Residue choices in a designed minibinder against an Actinomycete transcriptional regulator

The target is the C-terminal domain of an HTH-type transcriptional regulator, MT1864/Rv1816-like, from Actinomycetes. In regulators of this kind, the helix-turn-helix part binds DNA, while the C-terminal domain typically senses small molecules and mediates pairing of the protein. The binder is a helical miniprotein of 85 residues. Every structure and every binding effect described here was computed, not measured, and would need experiments to confirm it.

Target sequence: MLAALAIRGWVHMTLDLELVQSCKGIGSRERLYRAVLAFLTVARERPYLYALMFITPSRDPRAIITAASRAQDVFLAIVADVVGQGDARSRGALLMSSAHGIAGMERSGQLSEKKWGTTGDQLLQQLIALLGR

Starting binder sequence: MSLEEIKKDGFDEIDKELGEDIAEKFLDYFVMGTERNPNFDEDDLDDLLDDFVEDNGLSDEDAKKFKKIASRFFRDYEKYKRRNS

Here is the predicted structure of the unmutated complex.
């Protein structure tokens, strides 16, 4: 069932984010980079699963929303370690929308290093470096 | 029929014969193969299916079932594209 796939996708995301959150020795900005990279990796390697998780409407979305909320809570805690609680939601939204855009441009061939002088990974690093200024 | 309905029907057919994980992964391969190649054709599909069979260790029997279903799915996809181009 497609809903079950989306739920498992979000459960796996939560576990990955919790592992990232537990890596205290690498610094908060590096944890945030790895957290956003976890989302970008799903978009790159599992684009149909990614669409089910984020874009494709479900007939009964409640269980998907619950699973997604768990991952989002962990993600926002990682963001808050960098920018503080007061800005975590807005900066988290900025990062997630940027990751979505990076994945889309990569998939359509519109984000080439030859054309822009950067990669999607480098662009994420640049975005995170600008946060908390 | 929308593209999302075609993908769902393809998913359901593969899931029935080969399981949910194989069905989902095939659609990942298909999306990856078609998004950068607007001229994706049957030769490209054959290459994709061979890669999929190898990557997922499908038996000869399962590979035969898989390729038959995937080819039917692709014909539906091509029909959709011609109507909506």
């Amino acid at each position: 069932m497609l809903a079950a796939l989306a739920i498992r996708g979000w459960v796996h995301m939560t576990l990955d984010l919790e592992l990232v959150q537990s890596c205290k020795g690498i610094g908060s900005r590096e944890r945030l980079y790895r957290a956003v990279l976890a989302f970008l990796t799903v978009a790159r390697e599992r684009p149909y699963l990614y669409a089910l998780m984020f874009i494709t409407p479900s007939r009964d979305p409640r269980a998907i929303i619950t699973a997604a909320s768990r991952a989002q809570d962990v993600f926002l805690a990682i963001v808050a370690d960098v920018v503080g609680q007061g800005d975590a939601r807005s900066r988290g939204a900025l990062l997630m929308s940027s990751a979505h855009g990076i994945a889309g441009m990569e998939r359509s061939g519109q984000l080439s290093e030859k054309k822009w002088g950067t990669t999607g990974d480098q662009l994420l690093q640049q975005l995170i470096a600008l946060l908390g200024r | 029929m929308s593209l999302e309905e075609i993908k769902k029907d393809g998913f359901d057919e593969i899931d029935k014969e080969l399981g949910e994980d194989i069905a989902e992964k095939f659609l990942d391969y298909f999306v990856m193969g078609t998004e950068r190649n607007p001229n994706f054709d049957e030769d490209d599909l054959d290459d994709l299916l061979d890669d999929f069979v190898e990557d997922n260790g499908l038996s000869d029997e399962d590979a035969k079932k898989f390729k038959k279903i995937a080819s039917r799915f692709f014909r539906d996809y091509e029909k959709y594209k011609r109507r909506n181009s």

The site on the target combines a greasy surface with several positive charges. Leu2, Leu5, Pro47, Tyr48 and Leu49 supply most of the former, and Arg8, Arg46 and Arg107 the latter. The starting binder met it with its first two helices. From helix 1, Lys7 lay against the target's Tyr48, Lys8 against Leu2, and Phe11 against Leu2 and Leu5. From helix 2, Glu20, Glu24, Asp28 and Glu35 formed salt bridges with Arg8, Arg46, Arg46 and Arg107 respectively, while Leu27, Val31 and Met32 covered Tyr48 and Pro47. This starting design was the first reference.

The first round combined p.Glu24Gln and p.Asp28Asn, both in helix 2. Glu24 had contacted the target's Leu5 and paired with Arg46; Asp28 had also paired with Arg46, rested against Pro47, and hydrogen-bonded to the backbone of Tyr48 and Leu49. Together the mutations were predicted to be strongly damaging, and the reference stayed as it was. The model no longer placed the binder with confidence, so no new contacts could be read. Removing both negative charges facing Arg46 at once may be the reason.

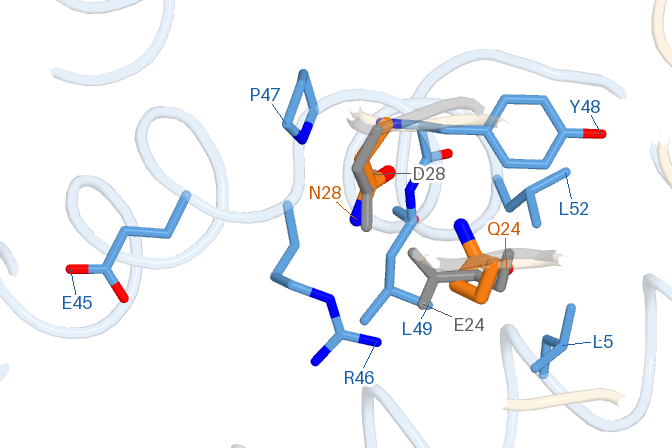
Close-up of p.Asp28Asn and p.Glu24Gln laid onto the earlier design's pose, with old side chains in gray, new ones in orange and target residues, including Arg46, Pro47 and Tyr48, in blue. Throughout, dashed lines are the polar contacts of just the one model drawn; the description keeps to bonds found in a majority of the models.

The second round paired p.Asp28Trp with p.Glu35Tyr. Asp28 had the contacts just described, and Glu35, further along helix 2, packed against the target's Arg107 and formed a salt bridge with it. The pair was predicted to be strongly damaging and was dropped. Again the binder had no reliable placement. Tryptophan is far larger than aspartate and may not have fitted against Arg46 and Pro47, though the tyrosine could equally have contributed.

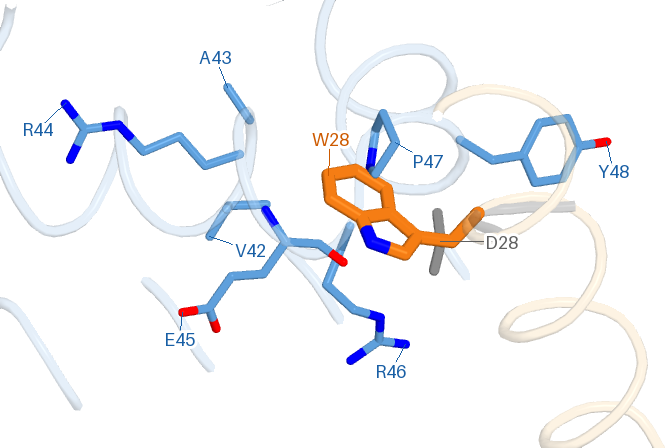
Close-up of p.Asp28Trp laid onto the earlier design's pose, with the target's Arg46, Pro47 and Tyr48 among the residues drawn.

Next came p.Asp28Asn with p.Val31Met. Val31 sat one helical turn beyond Leu27 and touched only the target's Pro47. This combination was predicted to be advantageous, and both mutations entered the reference. Asn28 gave up the salt bridge but still lay against Arg46 and Pro47 and kept its hydrogen bond to the backbone of Tyr48. Met31 reached Tyr48 as well as Pro47, while Glu20 lost its contact with Leu5. The longer, greasy methionine probably helped cover the site, but the two effects cannot be separated.

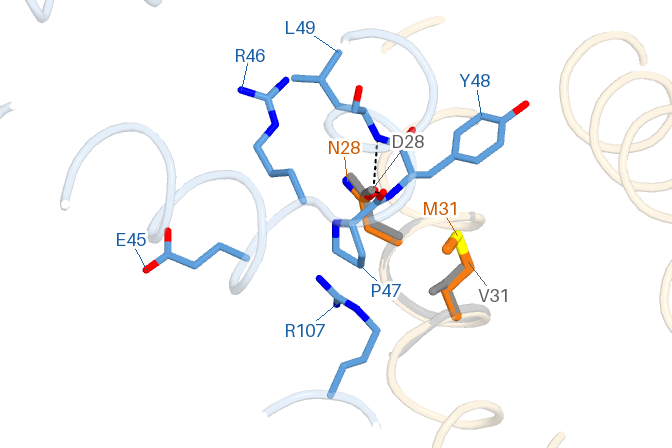
Close-up of p.Asp28Asn and p.Val31Met, with the target's Arg46, Pro47 and Tyr48 among the residues drawn.

The following round tested p.Glu24Leu and p.Met31Phe on the new reference. There, Glu24 touched the target's Leu5 and Leu49 and held its salt bridge with Arg46, and Met31 covered Pro47 and Tyr48. The prediction was strongly damaging, so neither mutation was kept, and the binder lost its dependable position on the target. Leucine could still have met the greasy neighbors but cannot pair with Arg46, which may have mattered; the part played by phenylalanine is unknown.

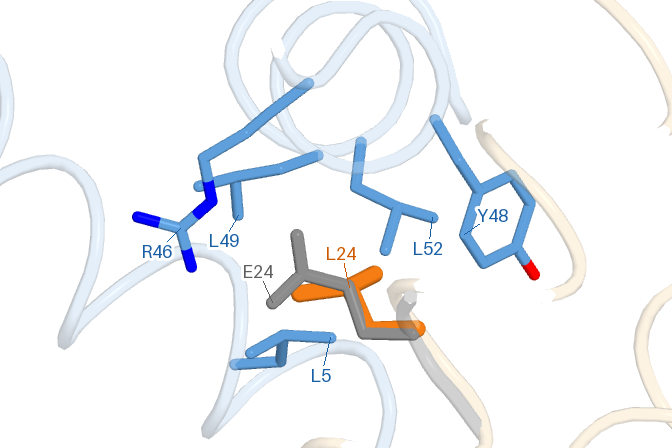
Close-up of p.Glu24Leu laid onto the earlier design's pose, with the target's Leu5, Arg46 and Leu49 among the residues drawn.

Then p.Leu27Met was joined with p.Asn28Ala. Leu27 lay against the target's Tyr48; Asn28 contacted Arg46 and Pro47 and hydrogen-bonded to the backbone of Tyr48. The two were predicted to be strongly damaging together, and the reference was unchanged. This time the contacts could be read. Met27 still met Tyr48, but Ala28 retained only Pro47. In helix 1, Phe11 picked up Met1 while Lys7 lost Tyr48. A likely factor is that alanine's small, nonpolar side chain cannot make the lost hydrogen bond.

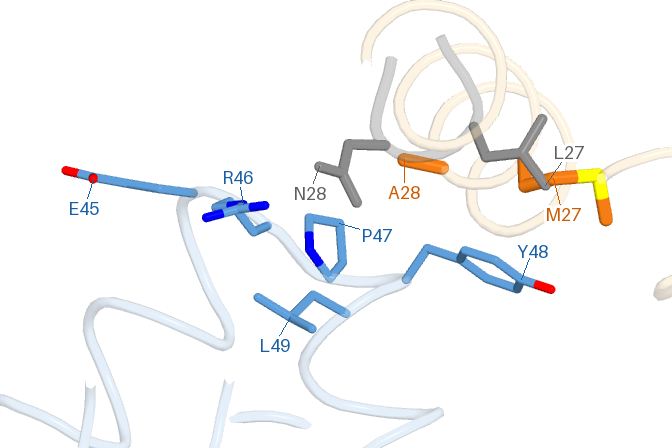
Close-up of p.Asn28Ala and p.Leu27Met, with the target's Arg46, Pro47 and Tyr48 among the residues drawn.

Another round brought together p.Met32Ile and p.Asp60Gly. Met32 packed against the target's Pro47, whereas Asp60, in a loop, had no steady contact with the target. The pair was predicted to be advantageous and was carried forward. Ile32 kept the contact with Pro47, and Gly60 remained away from the interface. One greasy side chain had replaced another, so the contacts do not explain the gain or say which mutation produced it.

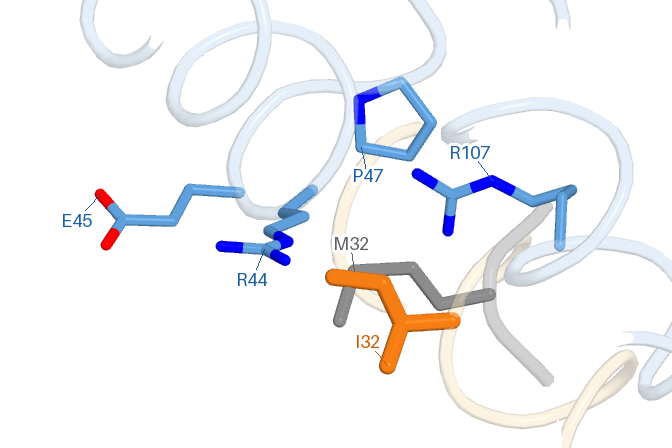
Close-up of p.Met32Ile, with the target's Arg44, Glu45, Pro47 and Arg107 drawn.

In the next round, p.Glu24Lys accompanied p.Leu27Ser. Glu24 still bridged to the target's Arg46 and touched Leu5 and Leu49, and Leu27 covered Tyr48. The combination was predicted to be strongly damaging and was set aside, with no trustworthy binding position. Lysine would place a positive charge near Arg46, where repulsion is expected, and the small, polar serine may have added to the harm.

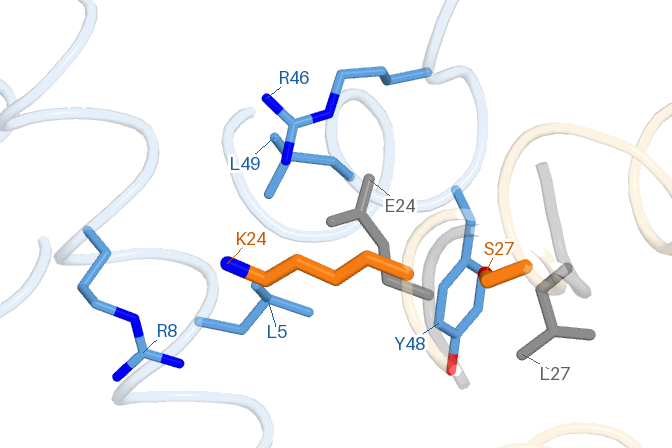
Close-up of p.Glu24Lys and p.Leu27Ser laid onto the earlier design's pose, with the target's Leu5, Arg46 and Tyr48 among the residues drawn.

p.Asp15Met and p.Glu35Lys followed. Asp15, in helix 1, made only slight contact with the target's Met1, while Glu35 packed against Arg107 and formed a salt bridge with it. Both together were predicted to be strongly damaging, leaving the reference in place. The model offered no firm placement to inspect. Lysine at 35 would set like charges against each other at Arg107, a plausible cause, although the methionine was not tested alone.

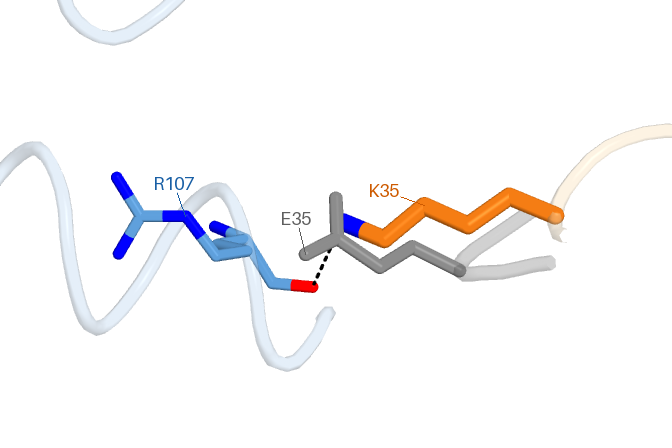
Close-up of p.Glu35Lys, with the target's Arg107 drawn.

A further round returned to the center of helix 2 with p.Glu24Gln and p.Leu27Met. The old residues were the salt-bridge partner of the target's Arg46 and the leucine resting on Tyr48. Once more the prediction was strongly damaging, and the reference held. The binder's position became uncertain. Glutamine is close to glutamate in size but carries no charge, so a lost pairing with Arg46 may account for part of the effect.

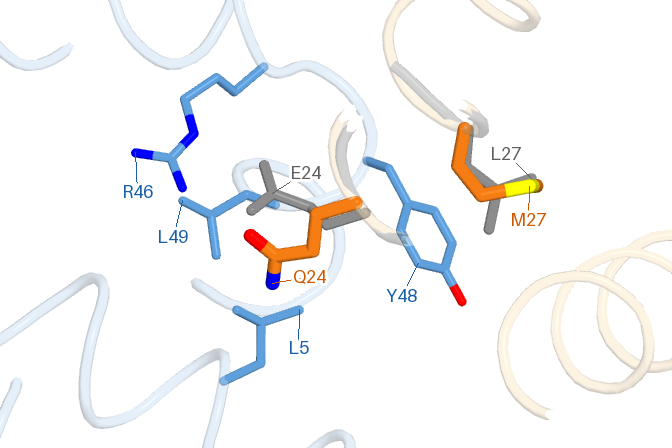
Close-up of p.Glu24Gln and p.Leu27Met laid onto the earlier design's pose, with the target's Leu5, Arg46, Tyr48 and Leu49 drawn.

p.Glu24Gln was then combined with p.Glu4Met. Glu4, near the start of helix 1, only grazed the target's Thr56, while Glu24 had its usual contacts with Leu5, Leu49 and Arg46. The two were predicted to be strongly damaging and were not adopted. No confident placement emerged. Since Glu4 contributed so little contact, the loss of charge at 24 is the likelier cause, but the methionine cannot be ruled out.

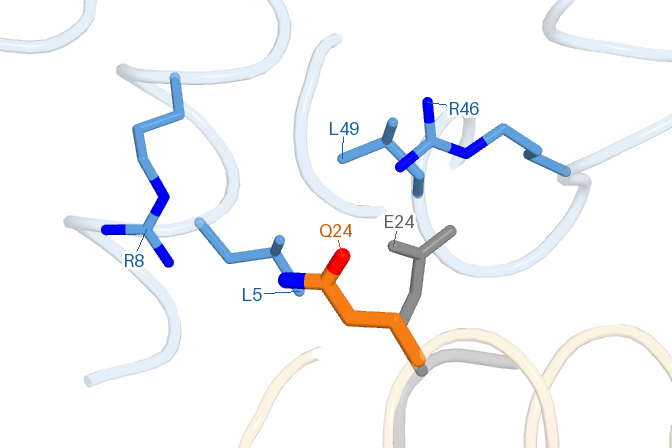
Close-up of p.Glu24Gln laid onto the earlier design's pose, with the target's Leu5, Arg8, Arg46 and Leu49 drawn.

The next pair was p.Lys16Ala and p.Asn28Asp, the second restoring the starting residue. Lys16 had no steady contact with the target; Asn28 touched Arg46 and Pro47 and hydrogen-bonded to the backbone of Tyr48. The result was predicted to be strongly damaging, so Asn28 and Lys16 stayed. The modelled binder no longer sat reliably at the site. The contacts do not explain this, because the starting design had been placed well with Asp28.

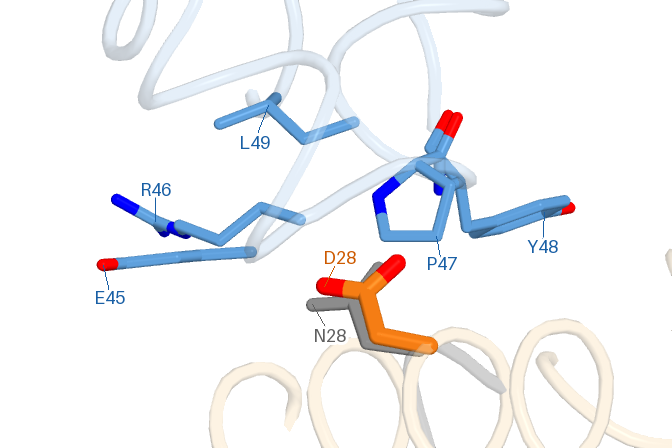
Close-up of p.Asn28Asp laid onto the earlier design's pose, with the target's Arg46, Pro47 and Tyr48 among the residues drawn.

p.Leu27Thr and p.Ile32Leu were tried next, replacing the residues that covered the target's Tyr48 and Pro47. Jointly they were predicted to be strongly damaging, and the reference kept both old residues. Their new contacts could not be judged, as the placement was unreliable. Threonine is smaller and more polar than leucine, which may suit Tyr48 less well; the exchange of isoleucine for leucine is harder to interpret.

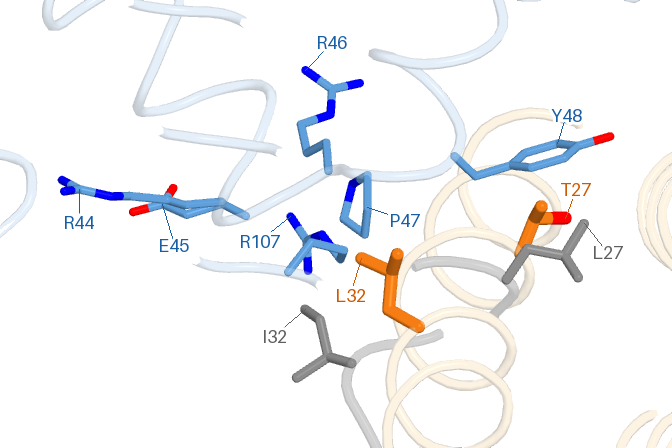
Close-up of p.Ile32Leu and p.Leu27Thr laid onto the earlier design's pose, with the target's Pro47 and Tyr48 among the residues drawn.

The round after that reversed two charges, with p.Lys7Glu and p.Glu20Lys. Lys7 lay against the target's Tyr48, and Glu20 touched Leu5 and formed a salt bridge with Arg8. The swap was predicted to be strongly damaging and went no further. No dependable pose remained. Lysine at 20 would face Arg8 with a like charge, a probable source of trouble, though the change at Lys7 may also have hurt.

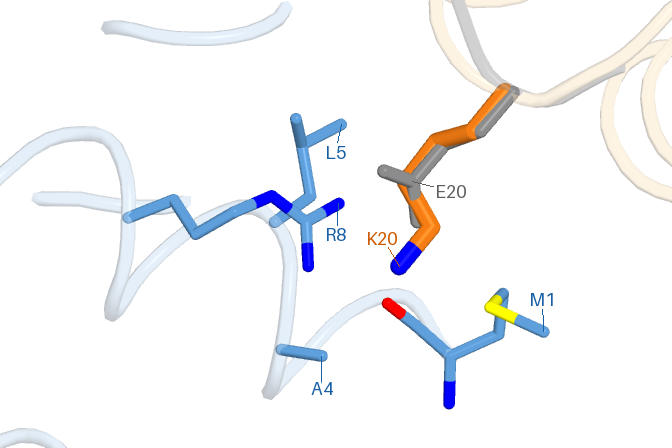
Close-up of p.Glu20Lys laid onto the earlier design's pose, with the target's Met1, Ala4, Leu5 and Arg8 drawn.

Two acidic residues of helix 2 were then altered by p.Glu20Arg and p.Glu24Gln. They had bridged to the target's Arg8 and Arg46, respectively, and both touched Leu5. Together the mutations were predicted to be strongly damaging; the reference was retained, and the binder again lacked a confident position. Repulsion at Arg8 and a lost charge pair at Arg46 are both plausible, and their shares cannot be divided.

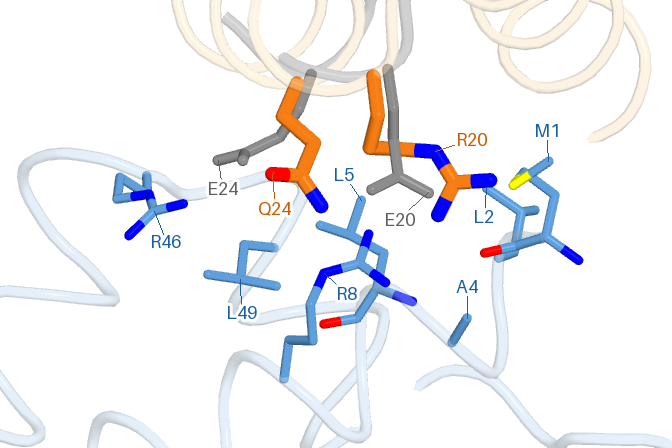
Close-up of p.Glu24Gln and p.Glu20Arg laid onto the earlier design's pose, with the target's Leu5, Arg8 and Arg46 among the residues drawn.

p.Gly33Ala, in helix 2, and p.Asp55Lys, in helix 3, came next. Neither old residue had a steady contact with the target. The pair was predicted to be advantageous, and both mutations joined the reference. The new residues also made no steady contact, so the interface offers no explanation, and the gain cannot be assigned to either one.

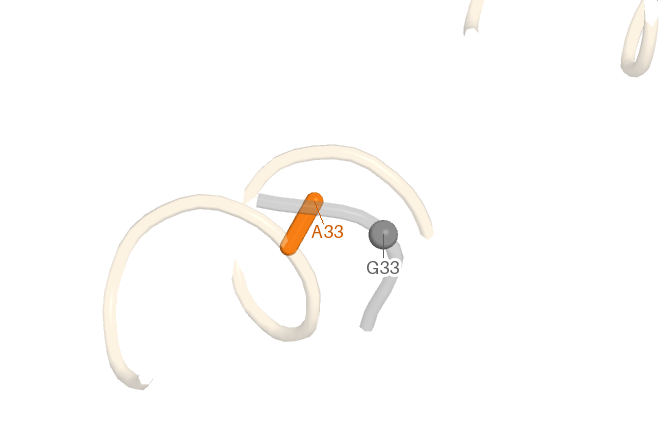
Close-up of p.Gly33Ala, with no target residue close enough to be drawn.

The next round joined p.Leu27Ile and p.Glu35Gly. Leu27 rested on the target's Tyr48, and Glu35 packed against and bridged to Arg107. Together they were predicted to be advantageous and were taken into the reference. Ile27 maintained the contact with Tyr48, while Gly35 made only marginal contact with Arg107. The salt bridge at Arg107 therefore seems dispensable in this setting, though which mutation brought the gain is unclear.

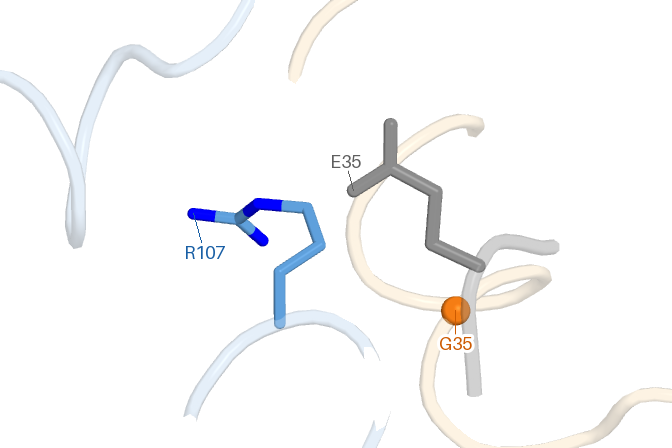
Close-up of p.Glu35Gly, with the target's Arg107 drawn.

That last reference was the best design overall, and it was predicted to bind far better than the starting one. It carries p.Leu27Ile, p.Asp28Asn, p.Val31Met, p.Met32Ile, p.Gly33Ala, p.Glu35Gly, p.Asp55Lys and p.Asp60Gly.

Final binder sequence: MSLEEIKKDGFDEIDKELGEDIAEKFINYFMIATGRNPNFDEDDLDDLLDDFVEKNGLSGEDAKKFKKIASRFFRDYEKYKRRNS

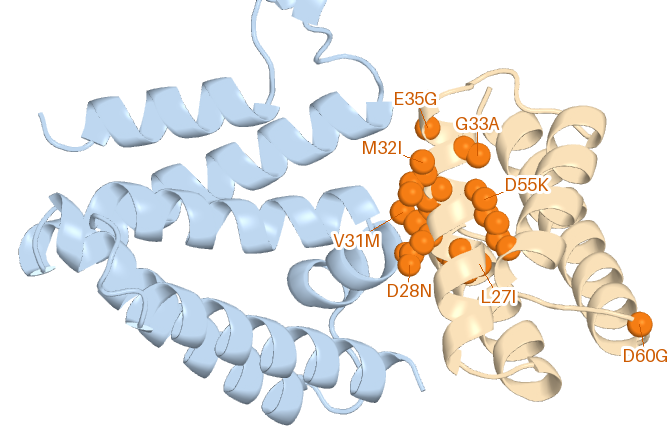
The whole final complex, with the target in pale blue, the binder in pale orange and the side chains that differ from the start as orange spheres.

For this target, the predictions favor a second helix that is both acidic and greasy. Glutamate at binder position 24 is the most consistent feature: it pairs with the target's Arg46, and every round that replaced it, whether with a neutral or a positive residue, was predicted to be strongly damaging, though always alongside another mutation. Glutamate at 20 likewise suits Arg8, and the two positive replacements tried there did badly in company.

Between and beyond these acids, the surface formed by the target's Pro47 and Tyr48 calls for nonpolar side chains. The best design uses Ile27, Met31 and Ile32. Greasiness alone does not guarantee success, since combinations containing Met27, Phe31 or Leu32 were predicted to be poor. Position 28 favors asparagine, which keeps a hydrogen bond to the backbone of Tyr48 while touching Arg46 and Pro47; alanine lost that bond, and tryptophan may be too large. In helix 1, Lys7, Lys8 and Phe11 complete the interface against Tyr48, Leu2 and Leu5 and are worth keeping.

The predictions advise against placing positive charges opposite the target's arginines or giving up the acid at 24. By contrast, the salt bridge to Arg107 from position 35 appears optional, as glycine was accepted there in the best design. Finally, the gains that came with changes away from the interface are a reminder that contacts alone do not account for everything the predictions reward.